# Redesigning a minibinder for an Exiguobacterium PAS domain-containing protein

Our target is a PAS domain-containing protein from Exiguobacterium sp.

Target sequence: MLISFRLFRQQQPDTIALCKDIFYVFEVQPEYRFRYISPSLDDHMGKGVAAASYMDPDECFARIHPEDIEVLMSKISGDCDYDQPFRQRWRTNDGTYVWFEEYTTPICENGQIVAIQGVIRNIDEQLKSQQALLDQYRSMP

Starting binder: MSKNERFIELLALLLEGNFDNFPERVQKAVEIIEDLDEEEIDELMDESSEVFIEEAEEDVGELDEEAKEEIKESVKSFFDFVVVVARSR

Co-folded model of the target and the binder:
């Protein structure tokens, strides 16, 4: 056995649930453009979202929760700490918001950010579980 | 350790949800992919999928075809990403 790894949390005995991570390469200059985004984006957001994001990145950005827009802007401007993950809420086709966590790497030419690339993970279920536990503690006599 | 084994190890860490040093791991994966032609990349992708399906089946028993396809799609997504990164430089 060359590699030991854990593929899922056990929720059903005969099913493996892989983390459907979303990889991306997003050009910032000369214009905003997804060079690549994983098809698994649709598993989280709904059908057609990846295709729409390729056609017009503003379709993707319109899904960011208004309170979280500054997170996106900081990744593009460089006014942030890329060694820390970023968390943002994105609106799905059903109209609900899901929490994503992202690790971003800037790509620089001549001291200017020309692209960002990275990996995005859906943490919504993790956060719902943590909130449920906190609500239980707050209600204890 | 061969280049192929190194690539599969990088991918295994990601499938485990381990994103430590993600930029460095991407760079190492890119360096391996840059030396491969399209046929060699396809062969490595198939090998990676076989390894992870076998590892999963050792862990949880025989997988149905849907579960196998999910593994293959996850592997393919990482390969496609690395190829794009390599060709963007």
């Amino acid at each position: 056995m060359l590699i030991s790894f854990r593929l899922f949390r056990q929720q059903q005995p005969d099913t493996i649930a892989l983390c459907k991570d979303i990889f991306y390469v997003f050009e910032v200059q000369p214009e905003y453009r997804f060079r690549y985004i994983s098809p698994s984006l649709d598993d989280h957001m709904g059908k057609g979202v990846a295709a729409a994001s390729y056609m017009d990145p503003d379709e993707c950005f319109a899904r960011i929760h208004p309170e979280d827009i500054e997170v996106l802007m900081s990744k593009i401007s460089g006014d942030c700490d890329y060694d820390q993950p970023f968390r943002q809420r994105w609106r799905t086709n059903d109209g609900t918001y899901v929490w994503f966590e992202e690790y971003t790497t800037p790509i620089c030419e001549n001291g200017q950010i020309v692209a960002i690339q990275g990996v995005i993970r859906n943490i919504d279920e993790q956060l719902k579980s943590q909130q449920a536990l906190l609500d239980q503690y707050r209600s204890m006599p | 350790m061969s280049k192929n084994e190194r690539f599969i190890e990088l991918l295994a860490l990601l499938l485990e949800g381990n994103f430590d040093n993600f930029p460095e791991r991407v760079q190492k994966a890119v360096e391996i992919i840059e030396d491969l032609d399209e046929e060699e990349i396809d062969e490595l992708m198939d090998e990676s999928s076989e390894v992870f399906i076998e590892e999963a089946e050792e862990d949880v028993g025989e997988l149905d075809e849907e579960a196998k396809e999910e593994i293959k799609e996850s592997v393919k997504s990482f390969f496609d990403f690395v190829v794009v990164v390599a060709r963007s430089r």

Every structure and change in binding we discuss is computed, not measured.

## Trial 1: threonine in place of Gly17, histidine in place of Phe81

We begin with the binder's loop residue Gly17, whose backbone hydrogen-bonds to target Arg121, and its Phe81, which lies in helix 4 against target Phe23, Tyr24, Val25 and Tyr36.

Where these replacements are made, predicted affinity drops sharply. The binder shifts, and Thr17 meets target Leu18 but loses the Arg121 bond. His81 gains hydrogen bonds yet leaves target Val25. Either loss could matter, so we keep the start as our working design.

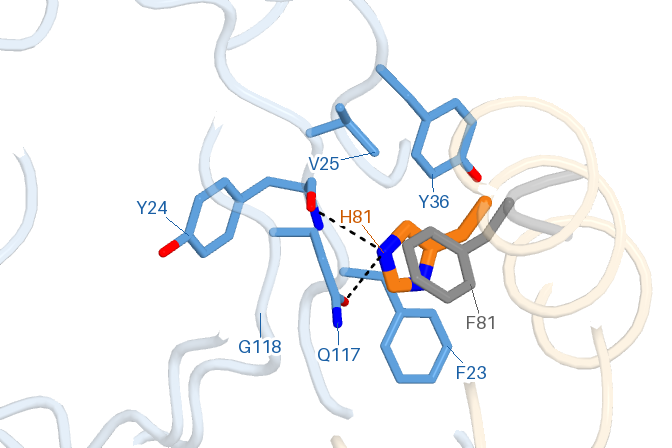
Histidine in place of Phe81 near target Phe23, Tyr24, Val25 and Tyr36, with the old side chain gray, the new orange and target residues blue. The close-ups each come from a single predicted structure, whose polar contacts are dashed; some don't hold up in repeat predictions, and the text doesn't count them.

## Trial 2: tyrosine in place of Glu58, leucine in place of Val84

Glu58, in helix 3, has no lasting contact, while Val84, in helix 4, rests on target Val25, Arg35 and Tyr36.

This variant is predicted to be strongly affinity-lowering. Tyr58 finds no partner and Leu84 keeps the same neighbors. Leucine may be too bulky here, but the contacts don't settle it.

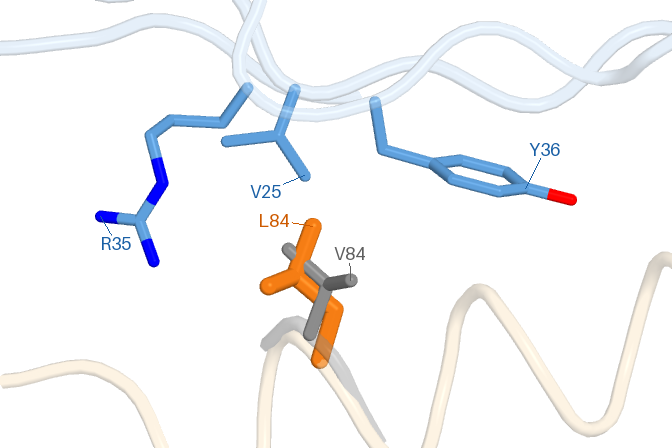
Leucine in place of Val84, with target Val25, Arg35 and Tyr36.

## Trial 3: leucine in place of both Glu9 and Phe78

Glu9, in helix 1, grazes target Ile3. Phe78, in helix 4, leans on target Phe23.

The prediction places this pair below the working design. Leu9 brushes target Leu2, and Leu78 still reaches Phe23, leaving no obvious explanation.

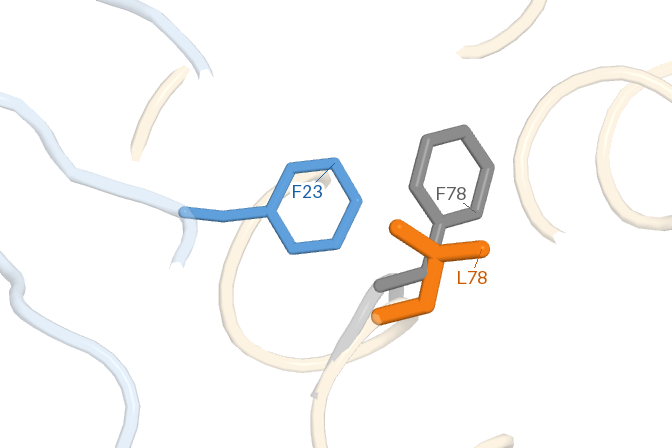
Leucine in place of Phe78, with target Phe23.

## Trial 4: leucine in place of Pro23, asparagine in place of Asp80

The binder's Pro23, in helix 2, touches target Thr105, and Asp80, in helix 4, touches target Tyr36.

In this variant, modelled recognition of the target is far poorer. Both contacts survive, but the binder moves. Perhaps proline's rigid ring helps position helix 2, though Asn80's share is unknown.

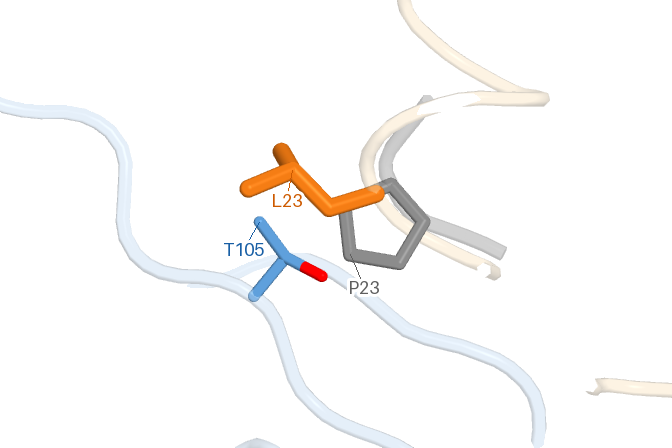
Leucine in place of Pro23, with target Thr105.

## Trial 5: leucine in place of Glu16, tyrosine in place of Pro23

Glu16, in helix 1, skims target Ser4 and Arg6, and Pro23 sits against target Thr105.

With these replacements, expected affinity falls steeply. Leu16 reaches target Phe5 and Phe8, and Tyr23 keeps Thr105, but the binder shifts again. We may suspect the missing proline, without clearing Leu16.

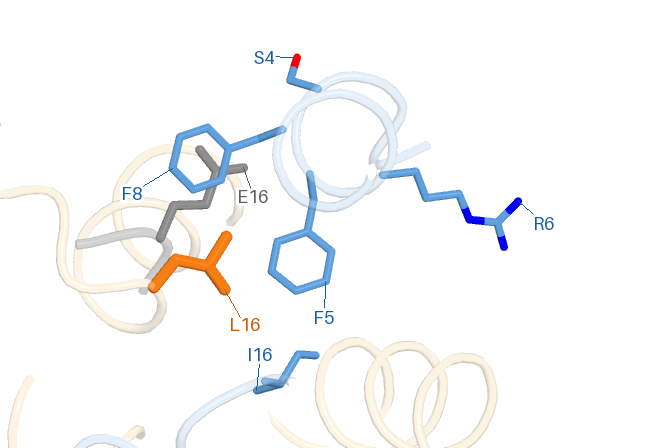
Leucine in place of Glu16, with target Ser4, Phe5, Arg6 and Phe8.

## Trial 6: arginine in place of Phe22, glutamate in place of Pro23

Next to Pro23 and its Thr105 contact, the binder's Phe22 nestles against target Phe23, Gly118 and Val119.

The pair is predicted to be affinity-lowering. Glu23 retains Thr105, while Arg22 turns to target Tyr103 and hydrogen-bonds to the target backbone at Tyr82 and Thr104. The binder's Gly17 loses its bond. Polar contacts probably substitute poorly for hydrophobic packing here, although proline is gone too.

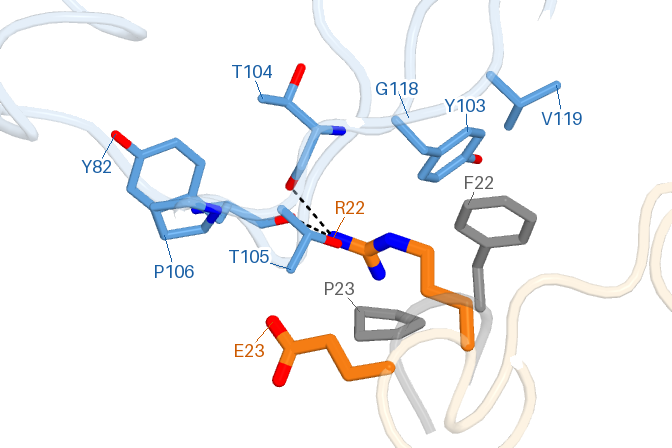
Arginine in place of Phe22 and glutamate in place of Pro23, with target Tyr82, Tyr103, Thr104, Thr105 and Val119.

## Trial 7: arginine in place of Ile8, aspartate in place of Ile71

Ile8, in helix 1, has no regular partner. Ile71, in helix 4, contacts target Leu18.

The calculation puts this variant level with the working design, which we retain. Neither new residue holds a contact, and the binder shifts. Apparently the Ile71 contact is dispensable, and movement alone need not be costly.

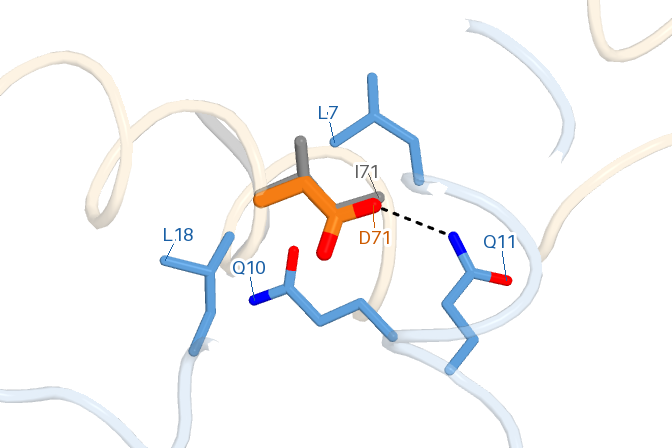
Aspartate in place of Ile71, with target Leu7, Gln10, Gln11 and Leu18.

## Trial 8: glutamate in place of Lys28, tyrosine in place of Asp59

Neither Lys28, in helix 2, nor Asp59, in helix 3, consistently touches the target.

Here, predicted recognition is better, and both replacements enter the working design. Glu28 makes no contact, while Tyr59 grazes target Phe5. Elsewhere, binder Leu14 meets target Phe23, and binder Glu16 bonds to target Ser4. An aromatic ring plausibly suits Phe5 better than a carboxylate, but we cannot divide the credit.

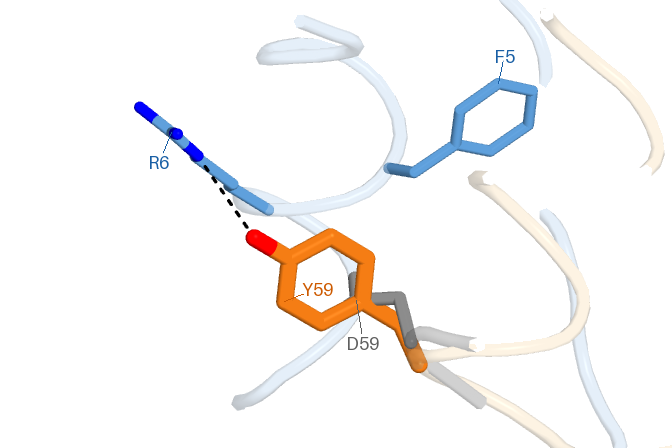
Tyrosine in place of Asp59, with target Phe5 and Arg6.

## Trial 9: leucine in place of both Phe19 and Phe78

Phe19, in the binder's loop, lies against target Tyr103, Val119 and Arg121, and Phe78 against target Phe23.

With both leucines, predicted affinity climbs, and we carry them forward. They keep those partners, and binder Leu15 gains a backbone hydrogen bond with target Cys19, although a few other contacts lapse. A smaller residue at 19 may let the loop settle closer. Leu78 also appeared in the unfavorable third trial, so its own contribution is uncertain.

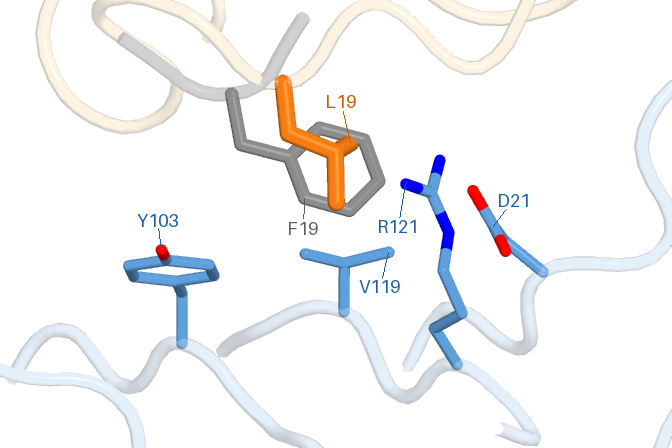
Leucine in place of Phe19, with target Asp21, Tyr103, Val119 and Arg121.

## Trial 10: isoleucine in place of Glu58, tyrosine in place of Phe81

Glu58 now brushes target Met1, while Phe81 covers target Phe23, Tyr24, Val25 and Tyr36.

This variant is predicted to be affinity-preserving, and we leave it aside. Ile58 holds no contact. Tyr81 keeps the ring's partners and hydrogen-bonds to target Gln117, so the packing likely matters more than the extra bond.

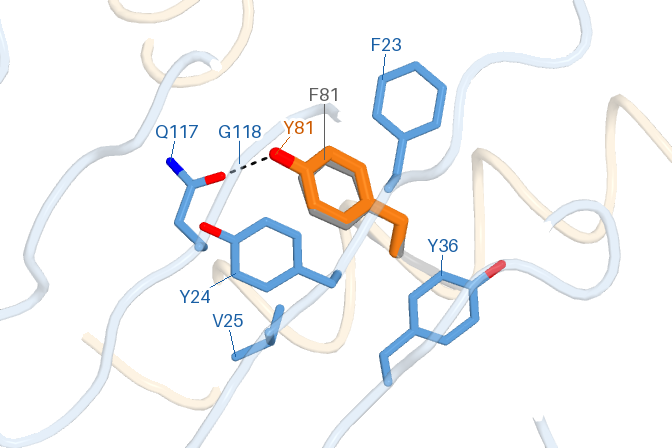
Tyrosine in place of Phe81, with target Phe23, Tyr24, Val25, Tyr36 and Gln117.

## Trial 11: glutamate in place of Asn4, glutamine in place of Gly17

Asn4, in helix 1, has no stable contact. Gly17 makes its backbone bond to target Arg121.

The prediction ranks this pair far below the working design. Glu4 stays free and Gln17 keeps the bond, but binder residues 14 to 16 lose interactions, including the backbone bond with target Cys19. The loop may need glycine's small size or unusual backbone freedom.

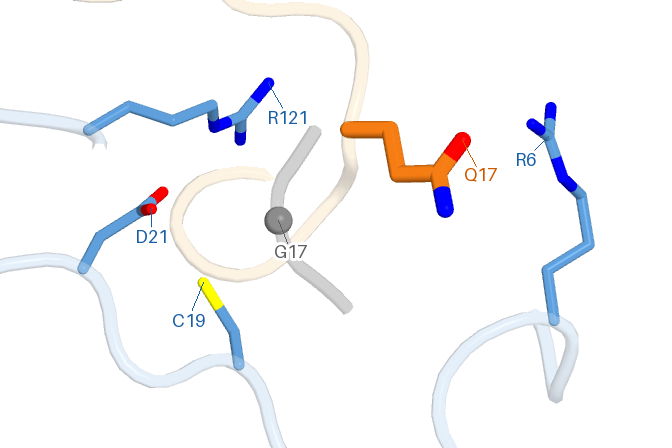
Glutamine in place of Gly17, with target Arg6, Cys19, Asp21 and Arg121.

## Trial 12: asparagine in place of Gln27, glutamine in place of Ser74

Gln27, in helix 2, lacks a steady partner, and Ser74, in helix 4, just reaches target Leu18.

Modelled recognition remains intact, and the working design stands. Asn27 stays free, Gln74 settles on Leu18, and binder Glu70 forms a salt bridge with target Lys20. These additions seem to buy little.

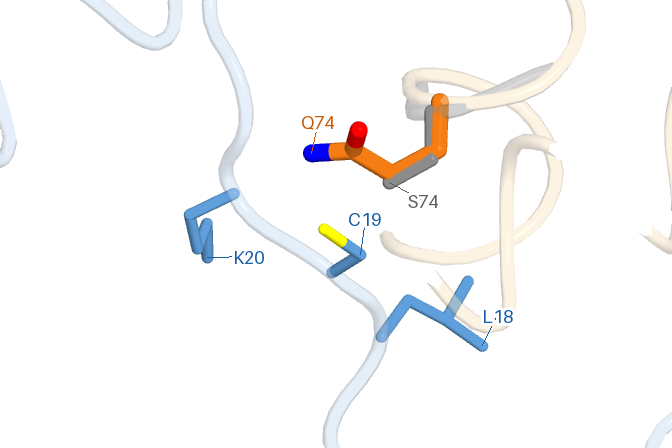
Glutamine in place of Ser74, with target Leu18, Cys19 and Lys20.

## Trial 13: glutamate in place of Asn4, asparagine in place of Gln27

Neither of these binder positions engages the target steadily.

Where both are replaced, predicted affinity is preserved, and we adopt neither. The new residues also make no lasting contact. Since Glu4 is tolerated here, Gln17 becomes the likelier cause of the drop in trial 11.

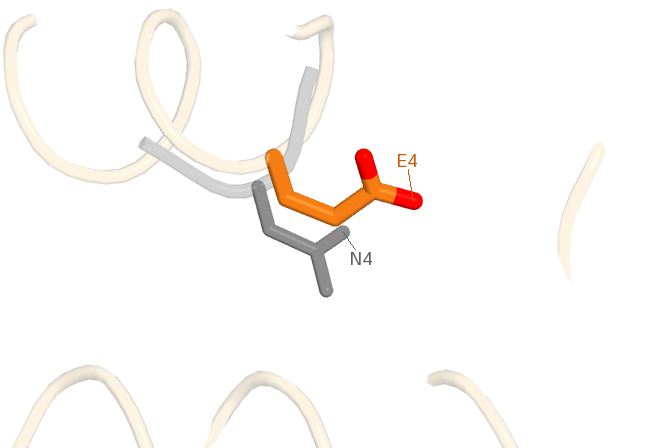
Glutamate in place of Asn4, with no target residue close enough to draw.

## Trial 14: glutamate in place of Ala12, glutamine in place of Gly17

Ala12, in helix 1, sits against target Ile3, and Gly17 bonds to target Arg121.

The variant is predicted to be strongly affinity-lowering. Glu12 leaves Ile3 and only skims target Arg6. Gln17 keeps its bond, but the binder shifts and again loses the bond to target Cys19. That fits a need for glycine, though a charge at 12 may also hurt.

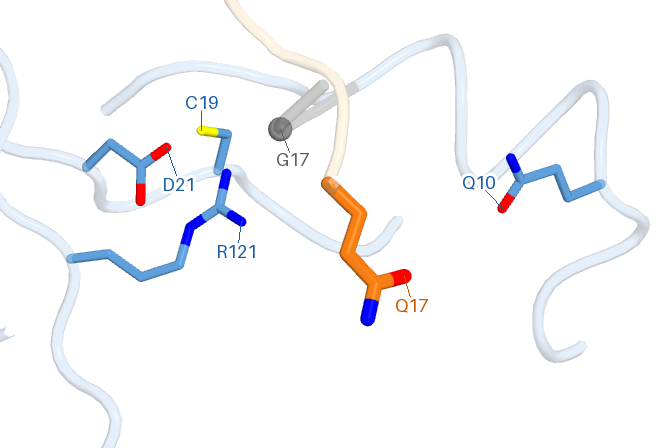
Glutamine in place of Gly17, with target Gln10, Cys19, Asp21 and Arg121.

## Trial 15: phenylalanine in place of Val26, glycine in place of Leu63

Val26, in helix 2, lightly touches target Gln117, and Leu63, in a loop, grazes target Ile16.

The calculation places this pair far below the working design. Phe26 presses on Gln117 and Gly63 loses contact, while binder Phe22 and Val84 part from target Phe23 and Val25, respectively. The larger ring may wedge the surfaces apart, or glycine may loosen the binder.

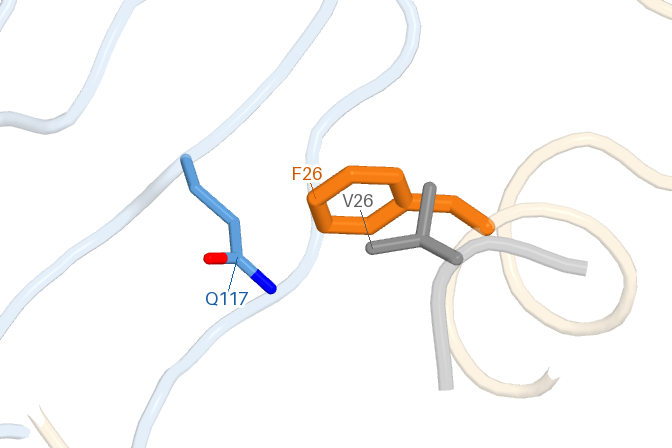
Phenylalanine in place of Val26, with target Gln117.

## Trial 16: methionine in place of Leu15, aspartate in place of Glu70

Leu15, in helix 1, shares a backbone hydrogen bond with target Cys19. Glu70, in helix 4, brushes target Leu18.

Predicted recognition is essentially unchanged, so the working design stays. Both contacts persist, as is reasonable for conservative replacements and a bond made through the backbone.

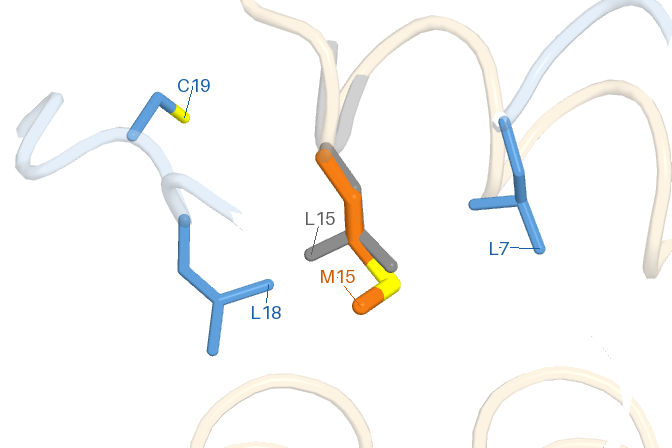
Methionine in place of Leu15, with target Leu7, Leu18 and Cys19.

## The final design

Our best design comes from trial 9 and carries Leu19, Glu28, Tyr59 and Leu78. It is predicted to bind far better than the start, with a confidently modelled interface.

Final binder: MSKNERFIELLALLLEGNLDNFPERVQEAVEIIEDLDEEEIDELMDESSEVFIEEAEEYVGELDEEAKEEIKESVKSLFDFVVVVARSR

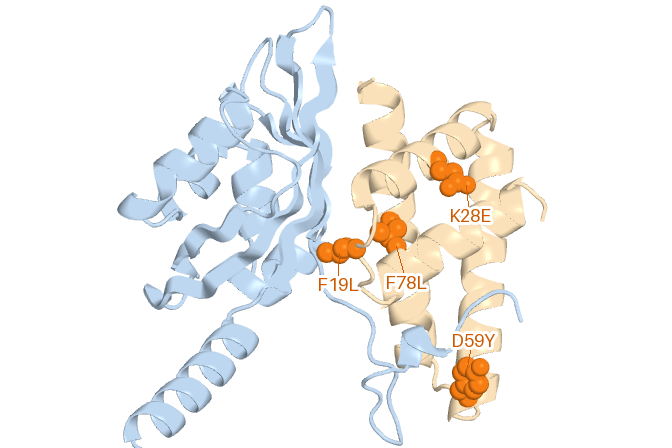
The final complex, with the target pale blue, the binder pale orange and the changed side chains as orange spheres.

## What this target wants

The predictions favor hydrophobic coverage of the target's strands. Binder Leu14, Phe22 and Leu78 gather around target Phe23, and Leu19 lies against target Tyr103, Val119 and Arg121. Position 81 suits phenylalanine or tyrosine, with a compact Val84 beside it on target Val25, Arg35 and Tyr36. Near the target's N-terminus, binder Tyr59 ends up against Phe5 and Phe8.

They also favor keeping Gly17, Pro23 and the binder's backbone bonds to target Cys19 and Arg121. Charge at binder positions 12 or 22, histidine at 81, extra bulk at 26 or 84, and glycine at 63 look best avoided. Since all replacements came in pairs, these individual preferences remain inferences.